The starting design was a 70-residue minibinder directed at the endoribonuclease YbeY from Dehalococcoidia. All structures and binding effects described here were inferred by computation, not observed.

Target sequence: MSILHSCAIMSTMEIDILFDDGFEGCLDEEWLHVIIESALKAENAGDNIEMSLLVTGQERIHRLNKEYRKIDKPTDVLSFAMEDEYHSEDGEDLSFVGFADDVRHLGEVIISFPQAIMQAEDHRHSVKKEVVILIIHGVLHLLGYDHMEDGEADIMEAREKIILESLSGDLL

Starting binder: RNFRVLYRPLIPSMLRVYVYDKRTGELLVKLLADADPGGRSKIRTSRPDVPEEYLEGARRVYRRWLAAQQ

Predicted complex (target, then binder):
């Protein structure tokens, strides 16, 4: 009872919003939290979720894109799904984690704010709308959607559209 | 120490770090360990009041992780 109650209290969606140096306050943190939460709820991802969003610039996302996708240029969004295994500092007993960690660890979404600005202008819509589109895209990748094949891309795009349309106009 | 430090690698230069209370098993804080341009560990969190000993724990595991990747 008490362990489950404590986990449930800690396990409301744990969405961490992080800003790289120079980007603090470029977007409202609570708004970003609401957008991510809305996308996860629209996908019925459950209550016990952890993920984070890093808002950064061209330099960092360029390095990550080169390192992990072998593409030597900036991009707009990257998603990194969480690995299954924990590591302990000194090889300590990890059975402890199973009781305290009933949370689904999705991973990280990383967005370039400058890229979002440029793409918003190209697409002729607000920066806020562009950020929402990138967040939805990143979240769906963490949930296992893919767009490597045409059929997969159609499914993912359909879900992206549904989620975007489900958001109130005040959020965009 | 009254806490445990666990981690999961995301990419070679980044770890997701979890600090747990040893007695209760409660998750105390989540951190992201990263490298700044100068090569020193940078610990990020959305929580403003993280005790320094937890940050030191995260830096310690990050240094070990980086050394193991060589």
């Amino acid at each position: 009872m008490s362990i489950l109650h404590s986990c449930a209290i800690m396990s409301t969606m744990e969405i961490d919003i992080l800003f790289d140096d120079g980007f603090e306050g470029c977007l409202d943190e609570e708004w970003l939290h609401v957008i991510i939460e809305s996308a996860l709820k629209a996908e019925n991802a459950g209550d016990n979720i952890e993920m984070s969003l890093l808002v950064t610039g061209q330099e960092r996302i360029h390095r990550l894109n080169k390192e992990y996708r072998k593409i030597d240029k900036p991009t707009d969004v990257l998603s990194f799904a969480m690995e299954d295994e924990y590591h302990s500092e000194d090889g300590e007993d990890l059975s402890f984690v199973g009781f305290a960690d009933d949370v689904r660890h999705l991973g990280e979404v990383i967005i370039s704010f400058p890229q979002a600005i440029m793409q918003a202008e190209d697409h002729r819509h607000s920066v806020k709308k562009e950020v929402v589109i990138l967040i939805i895209h990143g979240v769906l990748h963490l949930l296992g959607y893919d767009h490597m094949e045409d059929g997969e891309a159609d499914i993912m795009e359909a879900r992206e559209k549904i989620i975007l349309e489900s958001l109130s106009g005040d959020l965009l | 120490r009254n806490f445990r430090v666990l981690y999961r690698p995301l990419i070679p230069s980044m770890l997701r770090v979890y600090v747990y209370d040893k007695r209760t098993g409660e998750l105390l804080v989540k951190l992201l360990a990263d490298a700044d341009p100068g090569g020193r560990s940078k610990i990020r969190t959305s929580r403003p009041d993280v005790p320094e000993e937890y940050l030191e724990g995260a830096r310690r595991v990050y240094r070990r992780w980086l050394a193991a990747q060589q």

The binder's first strand lay along a target loop, with V5 and Y7 forming backbone hydrogen bonds to target E89 and H87. Binder L10 rested against target M82 and E108, and I11 against target L64, Y68 and F80. On the other strands, binder R16 and K30 formed salt bridges with target D16 and E50, and D34 with target R60. The binder's helix reached target E89.

Each round was built on, and compared with, the best design up to that point, called the template. Residues belong to the binder unless marked as the target's.

## Round 1: L27Y/R44F

Following L27Y/R44F, the binder was predicted to bind the target far more tightly. R44, on the fourth strand, had bridged to target D20 but lay near the like charge of target R60. The pose shifted, R8 gained a salt bridge to target E108, and S13 a hydrogen bond to target R60. Relief of repulsion may have helped, although neither F44 nor the loop residue Y27 made a steady contact that would explain the gain. Both substitutions entered the template.

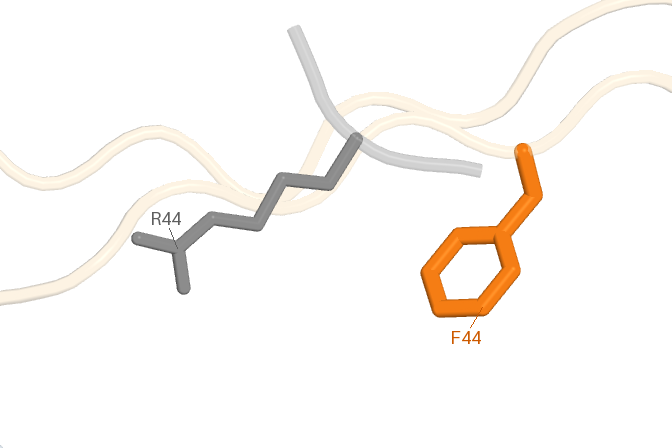
R44F, with the old binder laid onto the new pose, the old side chain in gray and the new in orange; target residues, blue in close-ups, are too distant to be drawn here. Each close-up shows one of several predicted models, with close polar atoms joined by dashes; some don't hold up in repeat predictions, and the text doesn't count them.

## Round 2: K22E/D36E

Under K22E/D36E, predicted affinity fell steeply, and the pair was discarded. D36, on the third strand, had formed salt bridges with target R60 and R63, whereas K22 had no stable partner. The variant could not be placed reliably. A longer acid may have fitted the arginines poorly, or the charge reversal at 22 may have been unfavorable against this acidic target.

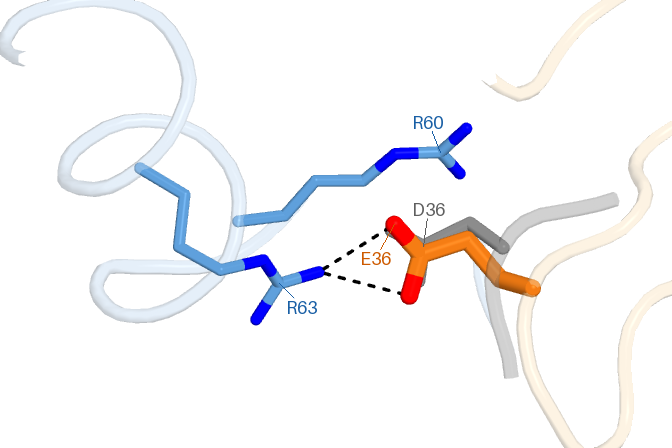
D36E with target R60 and R63.

## Round 3: Y7F/R8F

With Y7F/R8F, the modelled binder held the target much less firmly, and the template stood. Y7 had paired with the backbone of target H87, and R8 had formed salt bridges with target D84 and E108. Phenylalanine can preserve backbone pairing but cannot replace a positive charge. No dependable pose emerged to show which change mattered.

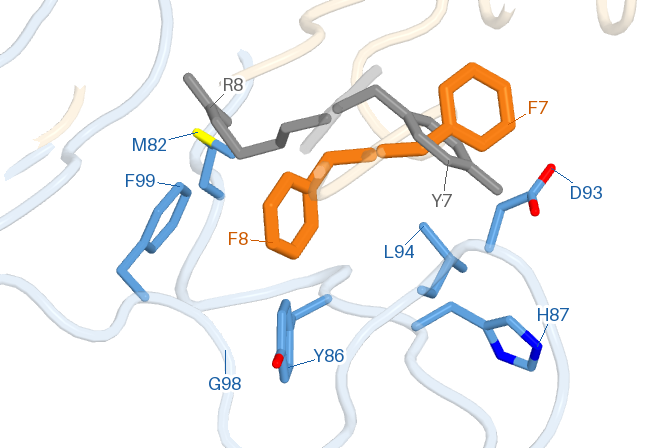
Y7F/R8F with target residues including M82, Y86 and H87.

## Round 4: R16W/G39A

Following R16W/G39A, binding was expected to be far weaker, and neither change was kept. On the second strand, R16 had bridged to target D16 and E50. In a shifted pose, W16 lay against target L18, L54 and E108, and S13 lost its bond to target R60. The bulky ring may have displaced the binder. Position 39 only grazed the target in either form.

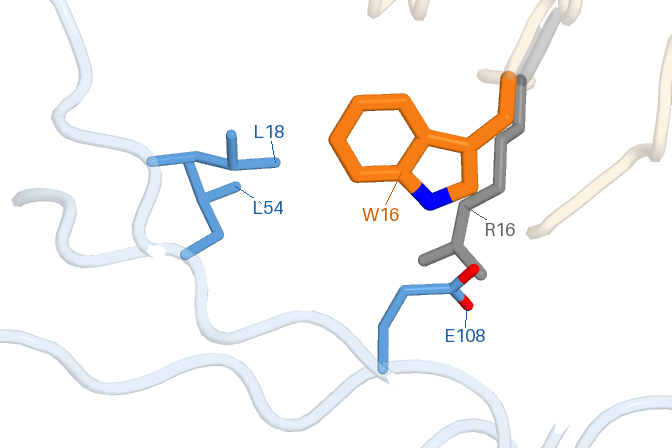
R16W with target L18, L54 and E108, the old binder laid onto the new pose.

## Round 5: L6M/Y7H/R64Y

Under L6M/Y7H/R64Y, computed affinity dropped sharply, leaving the template unchanged. L6 had rested on target Y86 and S88, Y7 on target H87, and the helix residue R64 had bridged to target E89. All three changes thus affected the grip on one target loop, but the resulting pose was too uncertain to separate them.

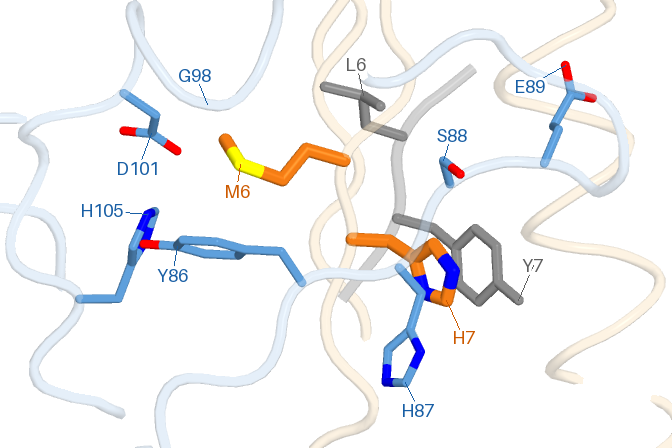
L6M/Y7H with target residues including Y86, H87, S88 and E89.

## Round 6: V5Y/Y18F/V61Y

With V5Y/Y18F/V61Y, the predicted hold was much looser, and the set was rejected. V5 and V61 had both contacted target E89, V5 also through a backbone hydrogen bond. The tyrosines merely brushed that loop in a shifted pose, suggesting that they were too large. F18 stayed against target F99 but exchanged target Y86 for E50.

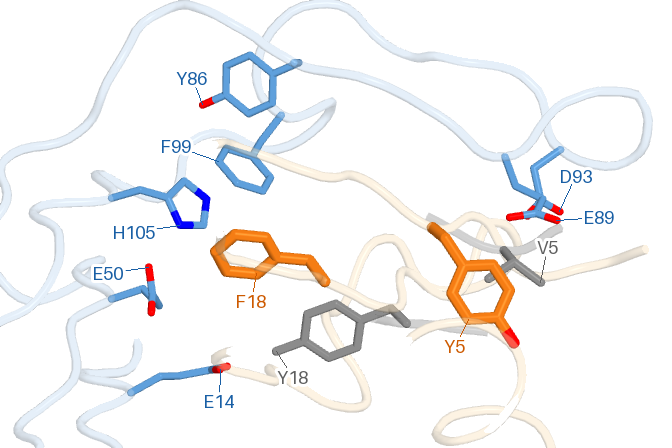
V5Y/Y18F with target residues including E50, Y86, E89 and F99.

## Round 7: L6Q/R8V/V61H

Following L6Q/R8V/V61H, the binder was predicted to bind less tightly, and the template was retained. V8 found nonpolar contacts with target M82 and F99 in place of the arginine's salt bridges. Q6 left target Y86 and S88, and H61 left target E89. As the pose moved, V5 also lost its backbone bond to target E89, so loosening of that loop plausibly contributed.

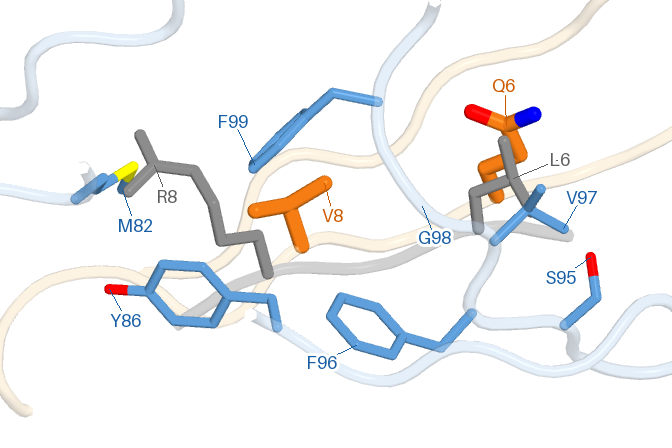
L6Q/R8V with target residues including M82, Y86, V97 and F99.

## Round 8: R4E/L10Y/D34P

Under R4E/L10Y/D34P, expected affinity declined steeply, and none was adopted. R4 had made only glancing contact, L10 had leaned on target E108, and D34 had bridged to target R60 while lying near the like charge of target D20. Proline removed that acid and could have distorted the third strand, although no trustworthy pose was available to test this.

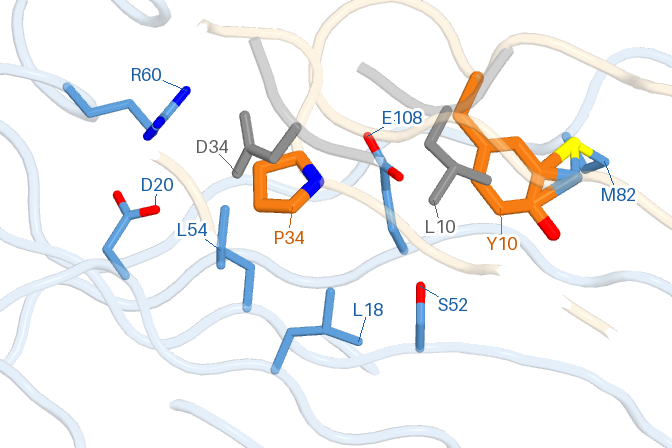
L10Y/D34P with target residues including D20, R60, M82 and E108.

## Round 9: S13E/R40N/K42I

With S13E/R40N/K42I, the computed grip was far weaker, and the template stood. On the fourth strand, N40 lost the arginine's salt bridges to target D21 and E24, while I42 left target I17 and L18 for I3. E13 traded a hydrogen bond to target R60 for a salt bridge to target R63. The pose shifted, perhaps because two positive charges had been removed beside an acidic patch.

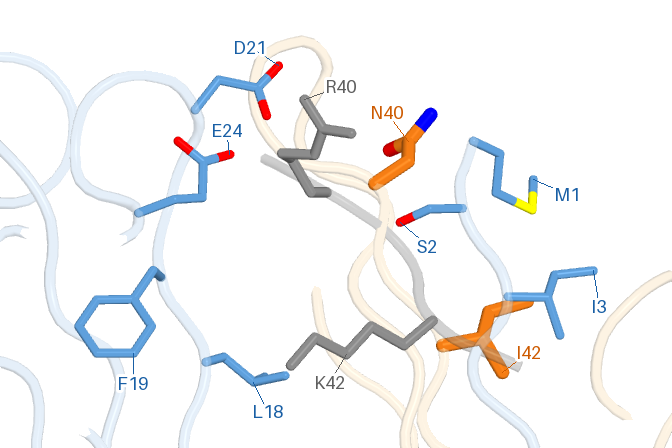
R40N/K42I with target residues including I3, L18, D21 and E24.

## Round 10: L10H/P12T/G39R

Following L10H/P12T/G39R, much weaker binding was predicted, and the changes were dropped. L10 had contacted target E108, the loop residue P12 had rested on target Y68, and G39 had skimmed target D20 and R60. The variant's placement was uncertain. A polar ring at 10 or an arginine near target R60 could each have been unfavorable.

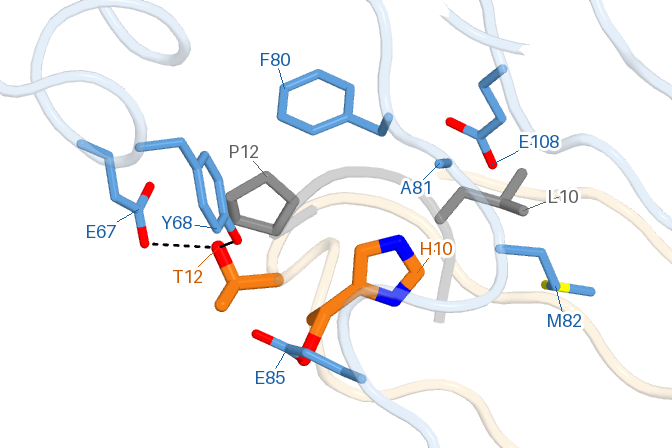
L10H/P12T with target residues including Y68, F80, M82 and E108.

## Round 11: L6A/I11A/A35R

Under L6A/I11A/A35R, predicted affinity rose, and all three joined the template. A35 had lacked a steady partner, whereas R35 bridged to target E67 and made backbone hydrogen bonds with target R60 and R63, despite the latter's like charge. A6 moved from target Y86 and S88 to L94, and A11 kept target F80 but gave up L64 and I110. The smaller side chains may have let the binder settle into its new pose, in which R8 hydrogen-bonded to target E83 and H105.

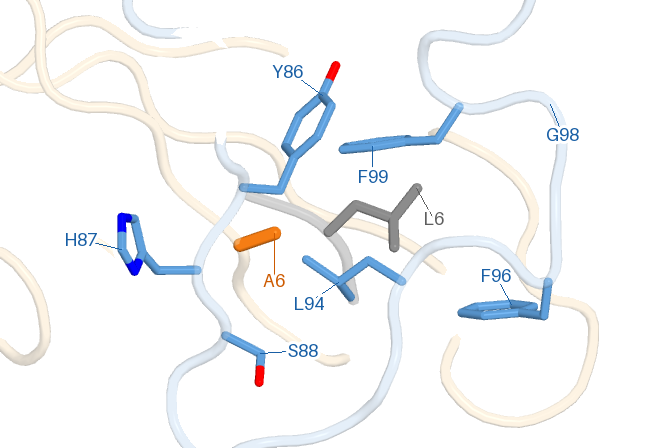
L6A with target residues including Y86, S88 and L94.

## Round 12: R16N/P37R

With R16N/P37R, the modelled binder held the target much less firmly, and the pair was discarded. R16 had contacted target S52 and M82 and bridged to target E108; N16 kept just a hydrogen bond to the last. R37 left the proline's partner, target E59, for target R60. Bringing these arginines together may have driven the accompanying shift in pose.

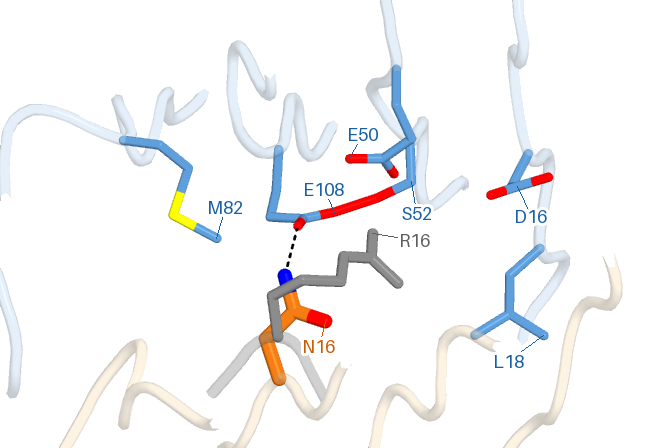
R16N with target residues including S52, M82 and E108.

## Round 13: S13N/L32R

Following S13N/L32R, binding was expected to weaken, so the template was retained. N13 kept the serine's hydrogen bond to target E67 and reached target Y68 through a backbone bond, but lost target R63. R32 preserved the leucine's contact with target L18 and bridged to target E108, yet approached target R60. That repulsion or the lost bond may have outweighed the additions.

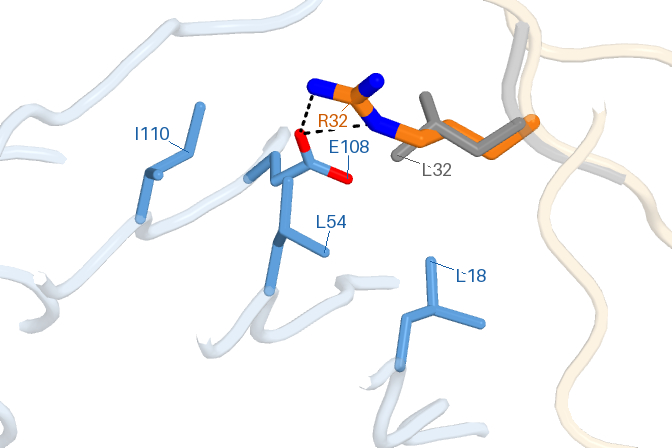
L32R with target L18, L54, E108 and I110.

## Round 14: L10M/S13T

Under L10M/S13T, computed affinity stayed about level, and the template was not replaced. T13 retained the hydrogen bonds to target R63 and E67, consistent with a small hydroxyl side chain suiting this site. M10 added target F80 and E108 to the leucine's contacts with target M82 and G107, without evident benefit.

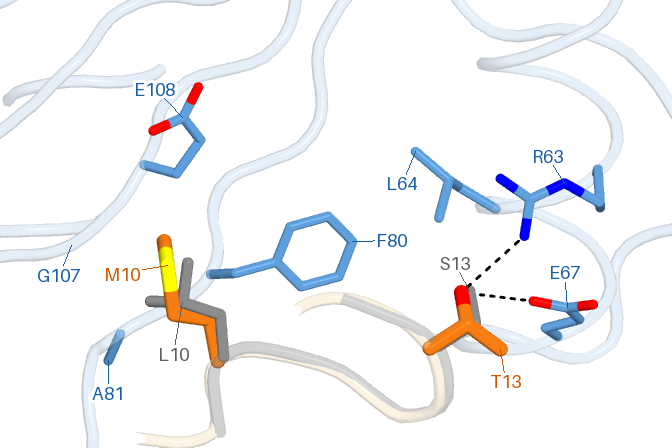
L10M/S13T with target residues including R63, E67, F80 and E108.

## Round 15: R8I/L10I/R64K

With R8I/L10I/R64K, the binder was predicted to hold about as firmly, and the template stood. I8 lost the arginine's hydrogen bonds but still lay against target M82 and Y86, suggesting that nonpolar contact sufficed in this pose. I10 remained on target M82, and K64 gave up only a marginal contact with target E89.

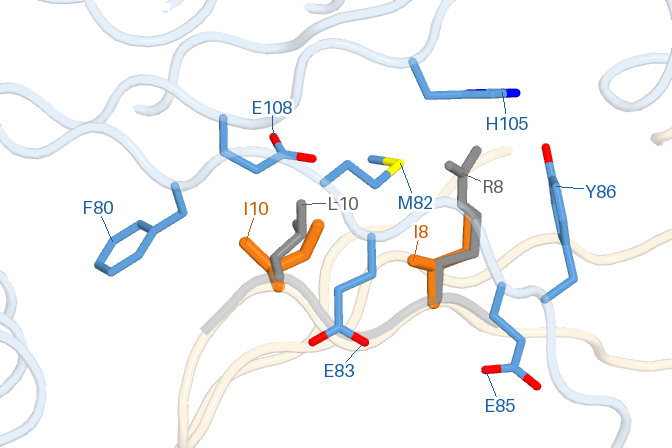
R8I/L10I with target residues including M82, Y86, H105 and E108.

## Round 16: P12E/R16S/E26R

Following P12E/R16S/E26R, tighter binding was predicted, and all three were carried forward. E12 exchanged the proline's contact with target Y68 for a salt bridge to target K70 and a backbone bond to target E67, despite sharing its charge. R26 reached target D101, where the glutamate had made no steady contact. S16 hydrogen-bonded to target E108, and R8 took over the salt bridge. Because N16 had made a similar bond in round 12, the loop substitutions may better explain the gain, though none was tested alone.

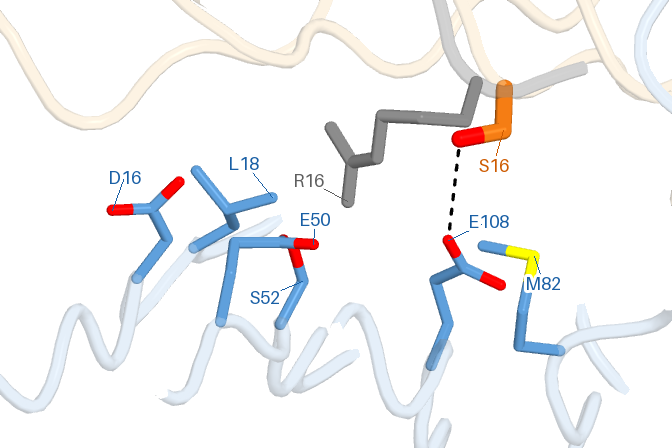
R16S with target residues including S52, M82 and E108.

## Round 17: R35Y/R47K

Under R35Y/R47K, predicted affinity hardly moved, and neither was adopted. Y35 kept the backbone bond to target R60 but lost target R63 and E67. K47, in a loop previously without steady contact at that position, bridged to target E14 and D16. The loss and gain may have cancelled.

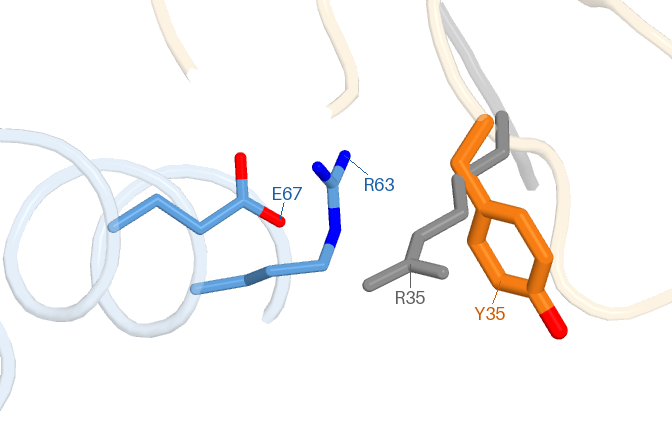
R35Y with target R63 and E67.

## The final design

The best design overall came from round 16 and carried L6A/I11A/P12E/R16S/E26R/L27Y/A35R/R44F. It had a confidently modelled interface and was predicted to bind far more tightly than the starting design. By then, F44 lay against target L18, D20, L54 and R60, and Y27 against target H105.

Final binder: RNFRVAYRPLAESMLSVYVYDKRTGRYLVKLLADRDPGGRSKIFTSRPDVPEEYLEGARRVYRRWLAAQQ

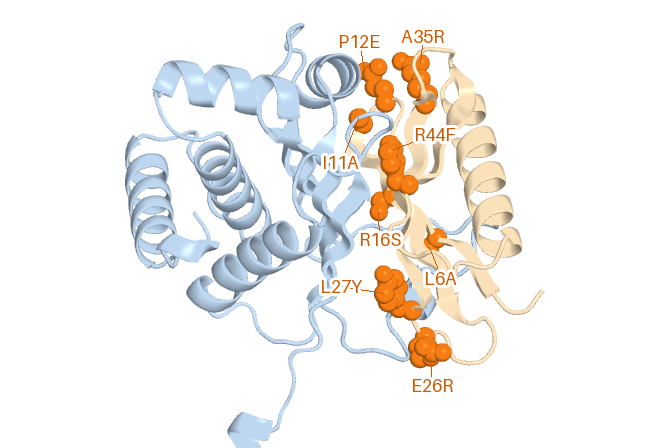
The final complex, with the target in pale blue, the binder in pale orange and side chains differing from the start as orange spheres.

## What the target wants

The predictions favored a first strand paired with target H87 and E89 through the backbones of V5 and Y7, supported by a compact V61. They also favored nonpolar contact around target F80 and M82: leucine, methionine or isoleucine at 10, and arginine or isoleucine at 8. M14 covered target L64 and I110, while L32 and F44 covered target L18.

Around this core, the favored designs matched local charge. Basic residues at 26, 30, 35 and 42 faced target D101, E50 and E108, E67, and D21, respectively. Acids at 34 and 36 faced target R60 and R63, and E12 met target K70. Serine or threonine suited position 13, and small residues were accommodated at 6, 11 and 16.

The predictions disfavored variants with large rings at 5, 10, 16 or 61, proline at 34, loss of the basic pair at 40 and 42, or new arginines near target R60 at 32, 37 or 39. Since every substitution was made alongside others, these preferences remain inferences from combinations.